# Refining a minibinder against a Chryseobacterium NUMOD4 domain-containing protein

The surface this binder covers on its target, a NUMOD4 domain-containing protein from Chryseobacterium, combines helix, strand and loop, with charged side chains alongside hydrophobic ones. The binder has 66 residues and lays two helices against it.

Target sequence: MYQPTIKDTLSTNIESFPGEIWSDIPGYKDRYMISNYSRVKSIIYERSGKVNIIKKSYSSGKYKVTLICKRGKRKNPLCGRLCATVFLRPPEENEVVRYLDGNCRFDVVSNLRWTSKKDSTKEAFANRRFPANHGTGDLNGMAKLSPSKVLEIRKSFGEGIKQKDLASQYGVAQVSIQKIVSGKTWKNIN

Starting binder: SLEEQLKILEEMIQMVLKMRPRFSKFARENGGLKDSEIKEIQEDLELIYETLMMMAKEVEEEMEKQ

Predicted starting complex, target first:
């Protein structure tokens, strides 16, 4: 599998990298798109054949881009936060981006997660101990997640079954179990 | 094979990455769903993505042991 690099995320070459996917940025329809590499391209003059990658700026240890709305107002969002918003989900109140390798310059979506400032260190550390389960990490585990399975997982956790054992039983990552039991995901199923 | 498993996982990851922004755009523009339903789907897509990414990482680690 192609492994993106920081150099790739900084490239202004209009050609897409392997696996790079582009999407509109909310509030900037017909002006800017962002990729899962956190690269931003201007499409303001696309009908004139002009499409270019906006150069990231580096500030306070993180990369930003300048976006200009139709009224001329300037915003300088963090590239990683923008990418996570688009390709993962919108942030909850007080969420920040966690960079999984600890390097805030590496803002590809695969290195990004949402976390609260208070909870990020403990939950992320606990989830880093995901057990090797093992030839059981295949696609069949995903097919088993459903509203009824989520309720079973929550019930079993309340009965004292460890998250590690639930991950093995349902064929999913331990991080997925943690989010189910903490109510971070599947919130509308009780 | 592990290589075939990884390829399938990578394809599914790309599908999920495309789905999230497209769903968000559709929901924003068409208004056919409640805000709670939109949030639930967005969180489900995140869970699926995270699970597929972890599965792909496990397969890659197993391939490196060969």
């Amino acid at each position: 599998m192609y492994q993106p690099t920081i150099k790739d995320t900084l490239s202004t070459n209009i050609e897409s990298f392997p696996g790079e996917i582009w999407s509109d940025i909310p509030g900037y329809k017909d002006r800017y798109m962002i990729s899962n590499y956190s690269r931003v391209k201007s499409i303001i003059y696309e009908r004139s054949g002009k499409v270019n990658i906006i150069k990231k700026s580096y500030s306070s240890g993180k990369y930003k881009v300048t976006l200009i709305c139709k009224r001329g107002k300037r915003k300088n969002p963090l590239c990683g936060r923008l990418c996570a918003t688009v390709f993962l989900r919108p942030p909850e109140e007080n969420e920040v981006v966690r960079y999984l390798d600890g390097n805030c310059r590496f803002d590809v979506v695969s290195n990004l997660r949402w976390t609260s400032k208070k909870d990020s260190t403990k939950e992320a550390f606990a989830n880093r101990r995901f057990p090797a389960n093992h030839g059981t990490g295949d696609l069949n585990g995903m097919a088993k997640l459903s509203p009824s399975k989520v309720l079973e997982i929550r019930k079993s956790f309340g009965e004292g079954i460890k998250q590690k054992d639930l991950a093995s039983q349902y064929g999913v990552a331990q991080v997925s179990i943690q989010k189910i039991v903490s109510g971070k995901t599947w919130k509308n199923i009780n | 094979s592990l290589e075939e498993q990884l390829k399938i996982l990578e394809e599914m990851i790309q599908m999920v990455l495309k789905m999230r922004p497209r769903f968000s755009k559709f929901a924003r523009e068409n208004g056919g769903l409640k805000d709670s339903e939109i949030k639930e789907i967005q969180e489900d897509l995140e869970l699926i993505y995270e699970t597929l990414m972890m599965m792909a990482k496990e397969v890659e680690e197993e391939m490196e042991k060969q």

Every structure and binding outcome here comes from computation, not measurement. Each round modifies the best design so far, called the incumbent.

## Round 1: p.Lys18Arg

Q: What does exchanging one positive side chain for another in helix 1 do?

A: The substitution is predicted to be tolerated, without gain, so the starting design stays. Both residues rest on target Ile21. The binder shifts, and its Arg20 loses hydrogen bonds to the target backbone at Thr85 and Val86.

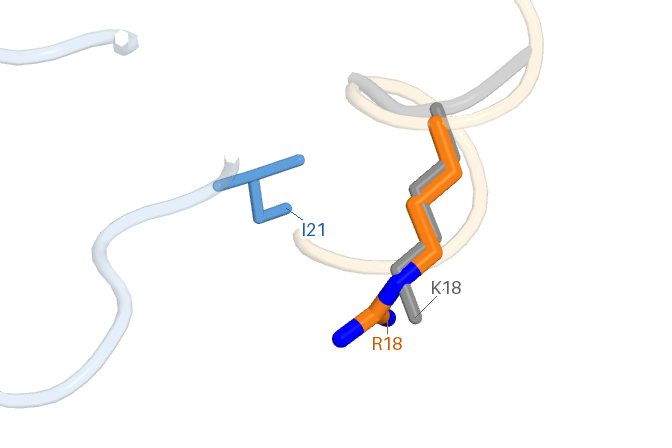
p.Lys18Arg beside target Ile21, with the old side chain gray, the new one orange and the target blue. The close-ups each come from a single predicted structure, whose polar contacts are dashed; the text goes by what most predictions agree on, which may be fewer bonds.

## Round 2: p.Glu10Val

Q: How does a small, branched hydrophobe fare in place of this helix 1 glutamate?

A: It is inferior by the score and is dropped. Glu10 lies against target Met1, whereas the variant cannot be placed reliably. Valine's short reach or low helix propensity may be responsible.

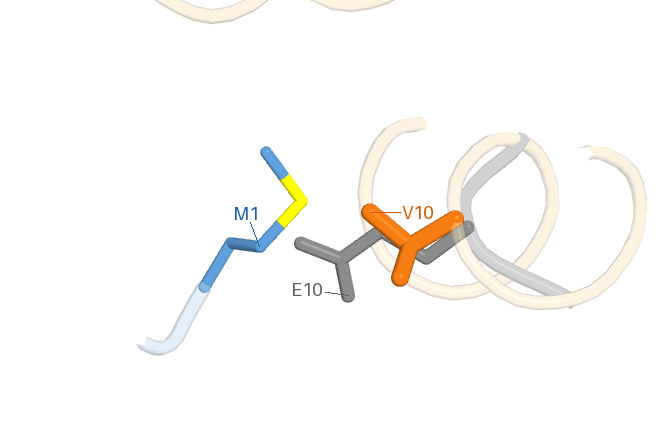
p.Glu10Val overlaid on the earlier pose, near target Met1.

## Round 3: p.Ser36Asn + p.Met55Trp

Q: What follows when two helix 2 side chains grow?

A: The pair is predicted to be damaging and is discarded. Neither original residue touches the target consistently, and the variant's placement is uncertain, so contacts offer no explanation.

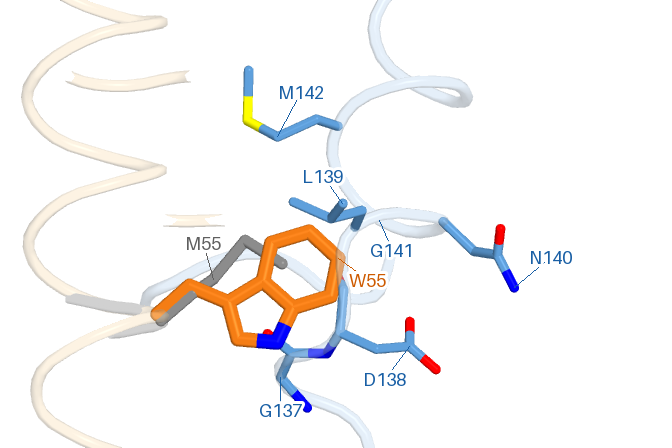
p.Met55Trp overlaid on the earlier pose, with target Gly137 through Met142.

## Round 4: p.Arg20Met

Q: What if a helix 1 arginine becomes a flexible, nonpolar methionine?

A: The modelled interface improves greatly, giving a new incumbent. Arg20 hydrogen-bonds to the target backbone at Thr85, Val86 and Leu88. Met20 gives up those bonds and, in a shifted pose, lies against target Phe87, Leu88 and Arg89. This largely hydrophobic patch probably suits a side chain with no charge to bury.

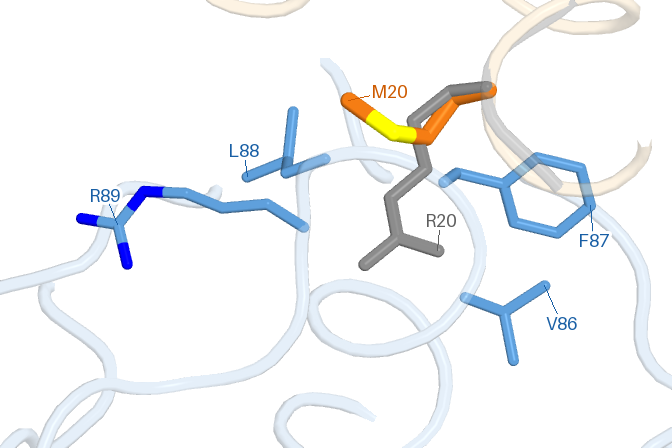
p.Arg20Met with target Val86, Phe87, Leu88 and Arg89.

## Round 5: p.Glu50Ile

Q: How does isoleucine compare with glutamate at this helix 2 position?

A: Isoleucine is superior by the score and joins Met20 in the incumbent. The salt bridge to target Arg113 disappears, but packing against that residue remains, plausibly because arginine also offers a hydrocarbon stem. Binder Lys25 gains a salt bridge to target Asp24, which may contribute.

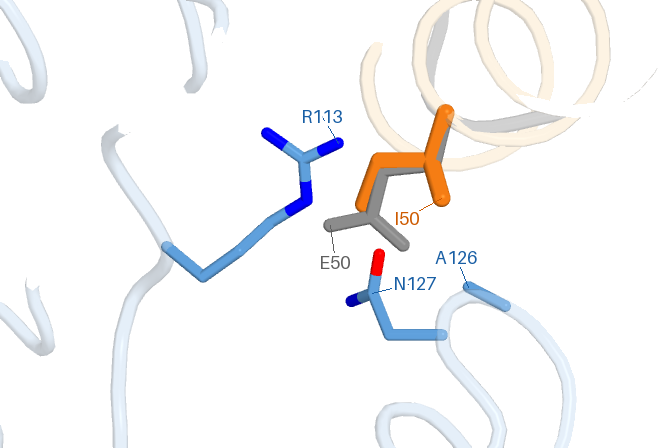
p.Glu50Ile with target Arg113, Ala126 and Asn127.

## Round 6: p.Leu6Phe + p.Glu10Arg

Q: What do an aromatic ring and a charge reversal do early in helix 1?

A: Together they are predicted to destabilize the complex, and neither is kept. Phe6 meets target Met1 more fully than leucine does, but Arg10 loses glutamate's packing and backbone hydrogen bond there, only grazing target Tyr2. That loss may outweigh the gain, though the effects are not separated.

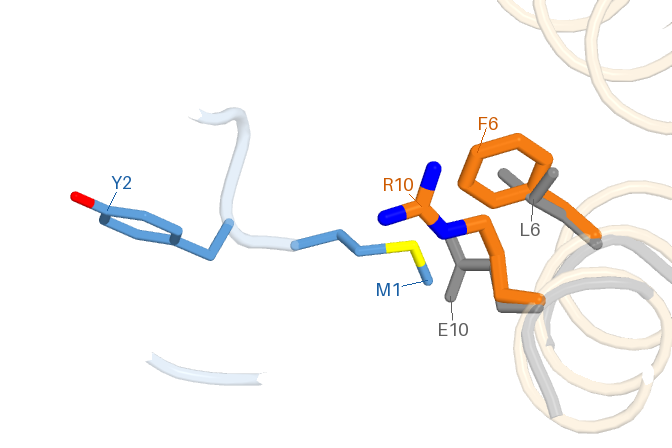
p.Leu6Phe + p.Glu10Arg with target Met1 and Tyr2.

## Round 7: p.Gln42Asp

Q: Suppose this helix 2 glutamine becomes a shorter, acidic residue?

A: The result is far inferior by the score, so Gln42 stays. Glutamine leans on target Pro90, while the variant finds no dependable pose. Aspartate may be too short for that contact, and it favors helices less.

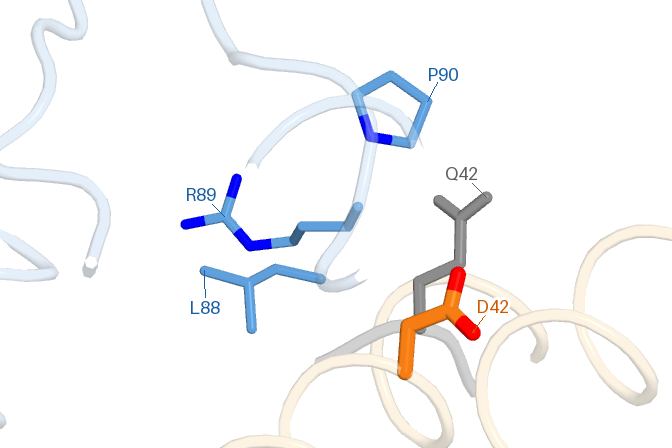
p.Gln42Asp with target Leu88, Arg89 and Pro90.

## Round 8: p.Ile13Phe + p.Gln14Leu

Q: How does helix 1 respond to more hydrophobic bulk?

A: The modelled interface deteriorates sharply, and the incumbent holds. Phe13 presses on target Met1, but Leu14 loses glutamine's hydrogen bond to the target Gly19 backbone. The binder also moves, taking its Gln42 off target Pro90. Neither substitution can be blamed alone.

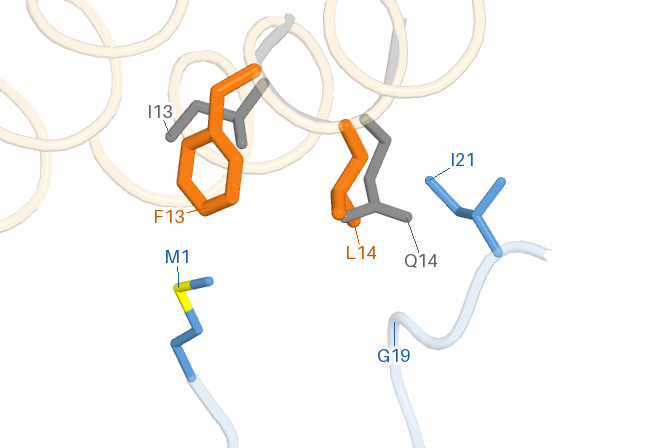
p.Ile13Phe + p.Gln14Leu with target Met1, Gly19 and Ile21.

## Round 9: p.Leu17Trp

Q: What happens with tryptophan in the middle of helix 1?

A: It is predicted to be severely damaging and is rejected. Leu17 sits against target Ile21 and Phe87; with tryptophan, no reliable arrangement emerges. The large ring probably overfills the space.

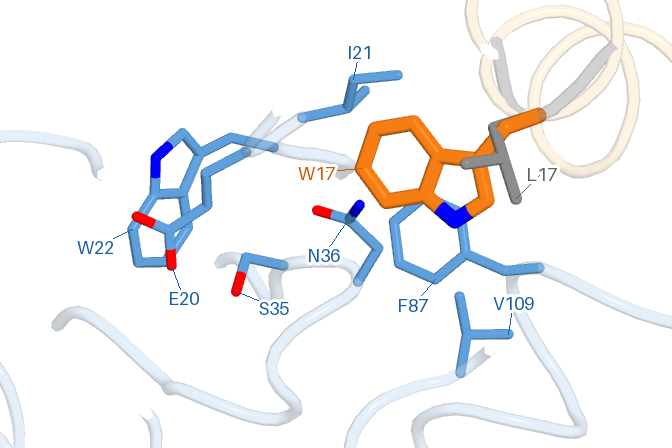
p.Leu17Trp overlaid on the earlier pose, with target residues including Ile21, Asn36, Phe87 and Val109.

## Round 10: p.Glu61Phe

Q: Does an aromatic residue near the end of helix 2 matter?

A: The score is essentially unchanged, and Glu61 remains. Glutamate has no lasting target contact, while phenylalanine reaches target Pro147 in a shifted pose. An added contact need not bring a predicted benefit.

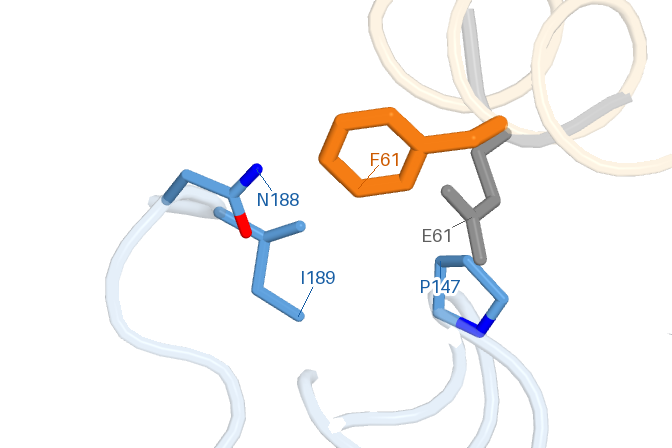
p.Glu61Phe with target Pro147, Asn188 and Ile189.

## Round 11: p.Leu17Ile + p.Leu47Ile

Q: What if one leucine in each helix becomes its isomer?

A: The variant is inferior by the score and is set aside. Ile17 retains target Ile21 and Phe87 and adds Asn36, while position 47 stays without a regular partner. These contacts do not explain the decline; isoleucine's branching near the backbone may suit the helices less.

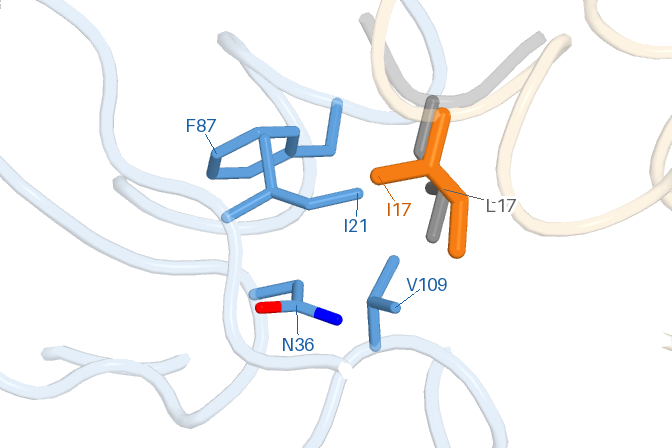
p.Leu17Ile with target Ile21, Asn36, Phe87 and Val109.

## Round 12: p.Pro21Gly + p.Met53Arg

Q: How do glycine in helix 1 and arginine in helix 2 fare together?

A: They are predicted to destabilize the complex greatly and are dropped. Pro21 rests on target Ser23 and Phe87, and Met53 brushes target Ser110; the variant has no trustworthy placement. Lost proline packing or repulsion from target Arg113 could each contribute.

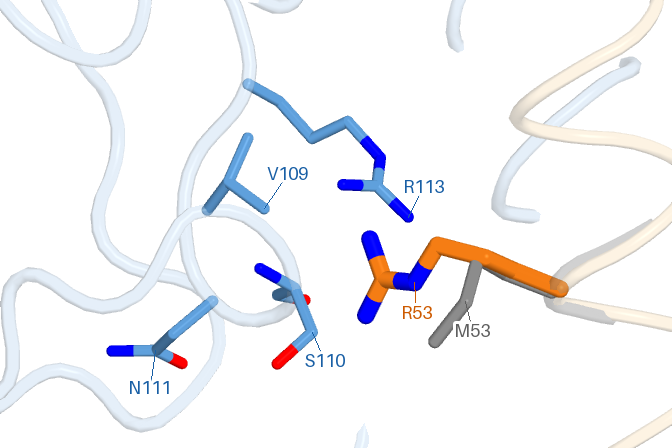
p.Met53Arg overlaid on the earlier pose, with target Val109, Ser110, Asn111 and Arg113.

## Round 13: p.Glu43Arg + p.Met53Glu

Q: What comes of rearranging the charges along helix 2?

A: The pair is predicted to be advantageous, and both enter the incumbent. Glu43 sits near the like-charged target Glu92; Arg43 instead packs against target Arg89, although these also share a charge. Glu53 keeps a light touch on target Ser110 and just reaches Arg113. A better charge balance is plausible, but neither substitution is tested alone.

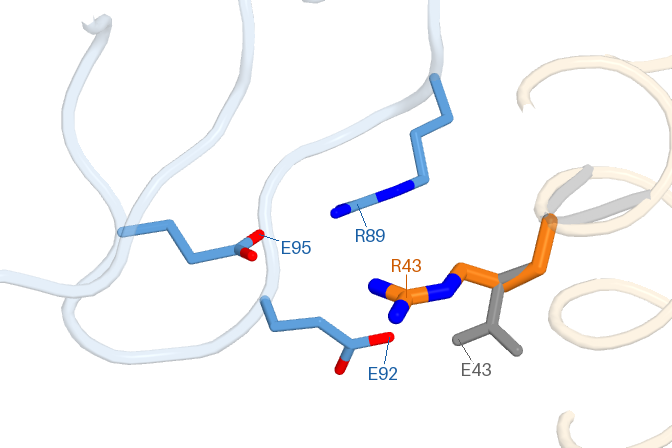
p.Glu43Arg with target Arg89, Glu92 and Glu95.

## Round 14: p.Lys25Arg

Q: Does arginine differ from lysine late in helix 1?

A: The two are about level by the score, so Lys25 stays. Arg25 forms a salt bridge with target Asp24 but, like lysine, lies near the positive target Lys29, which may limit any benefit.

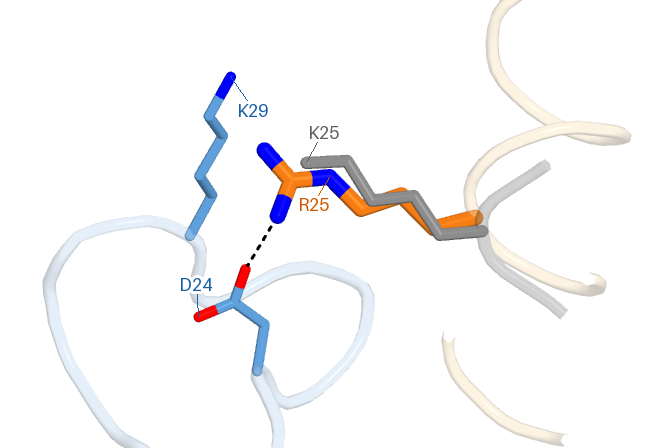
p.Lys25Arg with target Asp24 and Lys29.

## Round 15: p.Lys18Arg

Q: How does this helix 1 exchange behave in the present incumbent?

A: Again it is predicted to be neutral and is not adopted. Contact with target Ile21 persists, and binder Leu17 picks up target Asn36 as the pose adjusts.

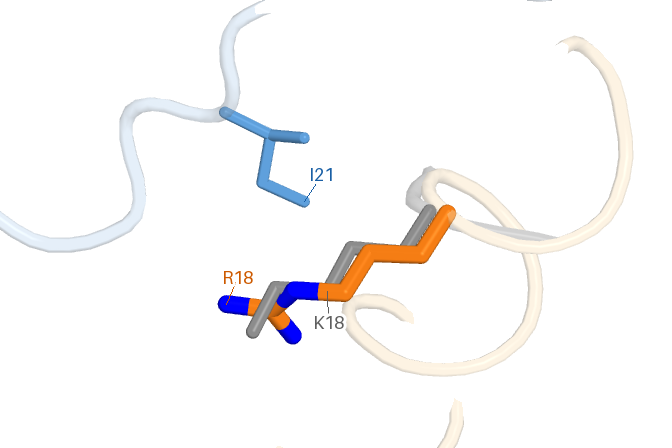
p.Lys18Arg with target Ile21.

## Round 16: p.Gln14Met

Q: What if methionine replaces this helix 1 amide?

A: The modelled interface is no better or worse, and Gln14 is retained. Met14 loses the backbone hydrogen bond to target Gly19 but still covers Gly19 and Ile21, suggesting that the bond is dispensable when packing survives.

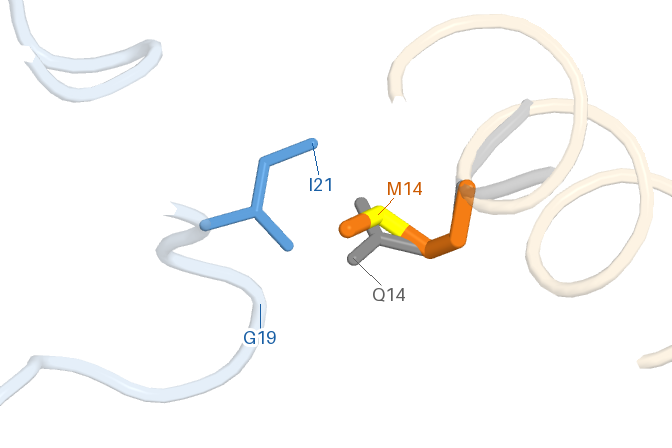
p.Gln14Met with target Gly19 and Ile21.

## Round 17: p.Gln42Tyr + p.Ile50Trp

Q: What do two large aromatics do on helix 2?

A: They are predicted to be highly damaging, and neither is kept. Tyr42 adds target Arg89 to its Pro90 contact, while Trp50 spreads beyond target Arg113 to Leu100, Ser110 and Leu112. Binder Pro21 loses target Val86. Crowding is possible, but the contacts do not readily explain so large a decline.

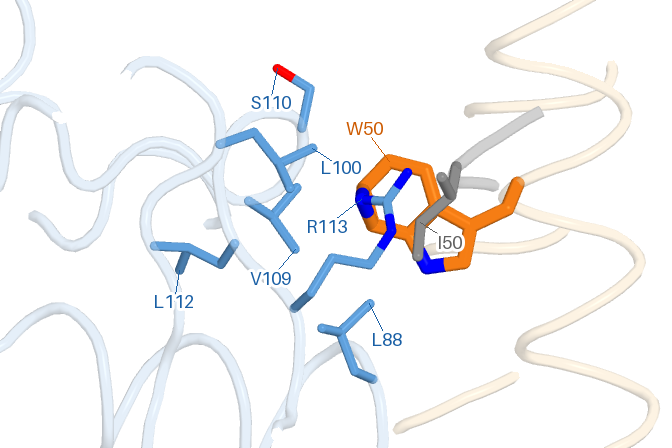
p.Ile50Trp with target residues including Leu100, Ser110, Leu112 and Arg113.

## Round 18: p.Glu10Leu

Q: How does leucine compare with glutamate early in helix 1?

A: Leucine is predicted to be tolerated but does not displace the incumbent. It preserves packing against target Met1. Its greater reach and helix propensity may explain the contrast with valine, which was tried in an earlier design.

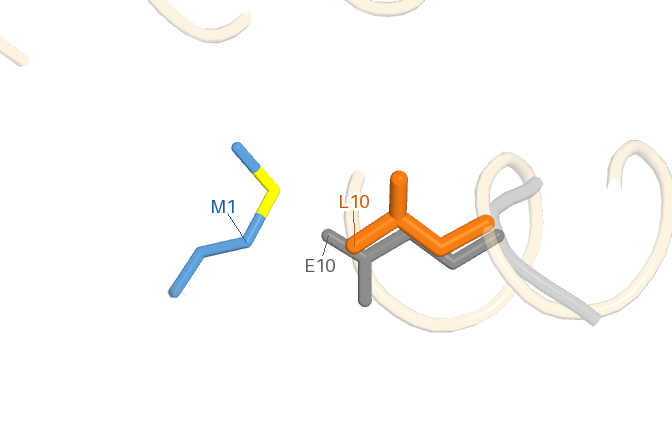
p.Glu10Leu with target Met1.

## The resulting design

The best design carries p.Arg20Met + p.Glu43Arg + p.Glu50Ile + p.Met53Glu. It is far superior to the start by the score, and its interface is predicted with confidence.

Final binder: SLEEQLKILEEMIQMVLKMMPRFSKFARENGGLKDSEIKEIQRDLELIYITLEMMAKEVEEEMEKQ

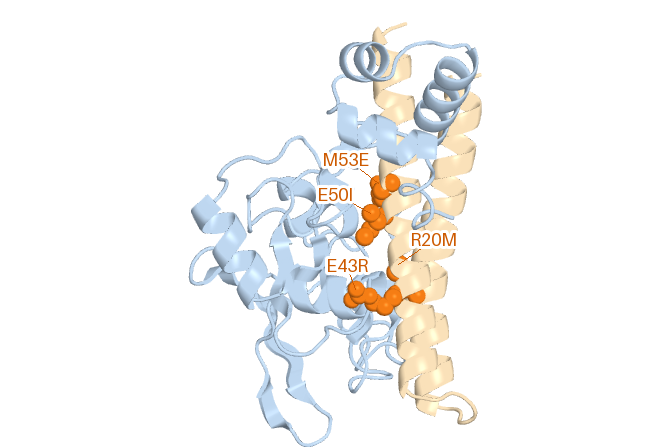
The final complex, with the target pale blue, the binder pale orange and the substituted side chains as orange spheres.

## What this target wants from a binder

The predictions favor a moderately sized nonpolar center on helix 1: Leu17 against target Ile21, Phe87 and Val109, Met20 against Phe87 and Leu88, and Pro21 against Ser23, Val86 and Phe87. Around it there is some freedom, with glutamate or leucine at binder position 10, glutamine or methionine at 14, and lysine or arginine at 18 and 25.

On helix 2, they favor Gln42 on target Pro90, a nonpolar Ile50 on target Arg113, and Arg43 with Glu53 as a pair. Binder Glu46 forms a salt bridge with target Arg89 and binder Tyr49 covers target Leu88, though neither position is varied.

The predictions argue against arginine at binder position 20, tryptophan at 17, aspartate at 42, valine at 10, and paired aromatics at 42 and 50. Side chains that match the local space and polarity appear to count for more than extra contacts.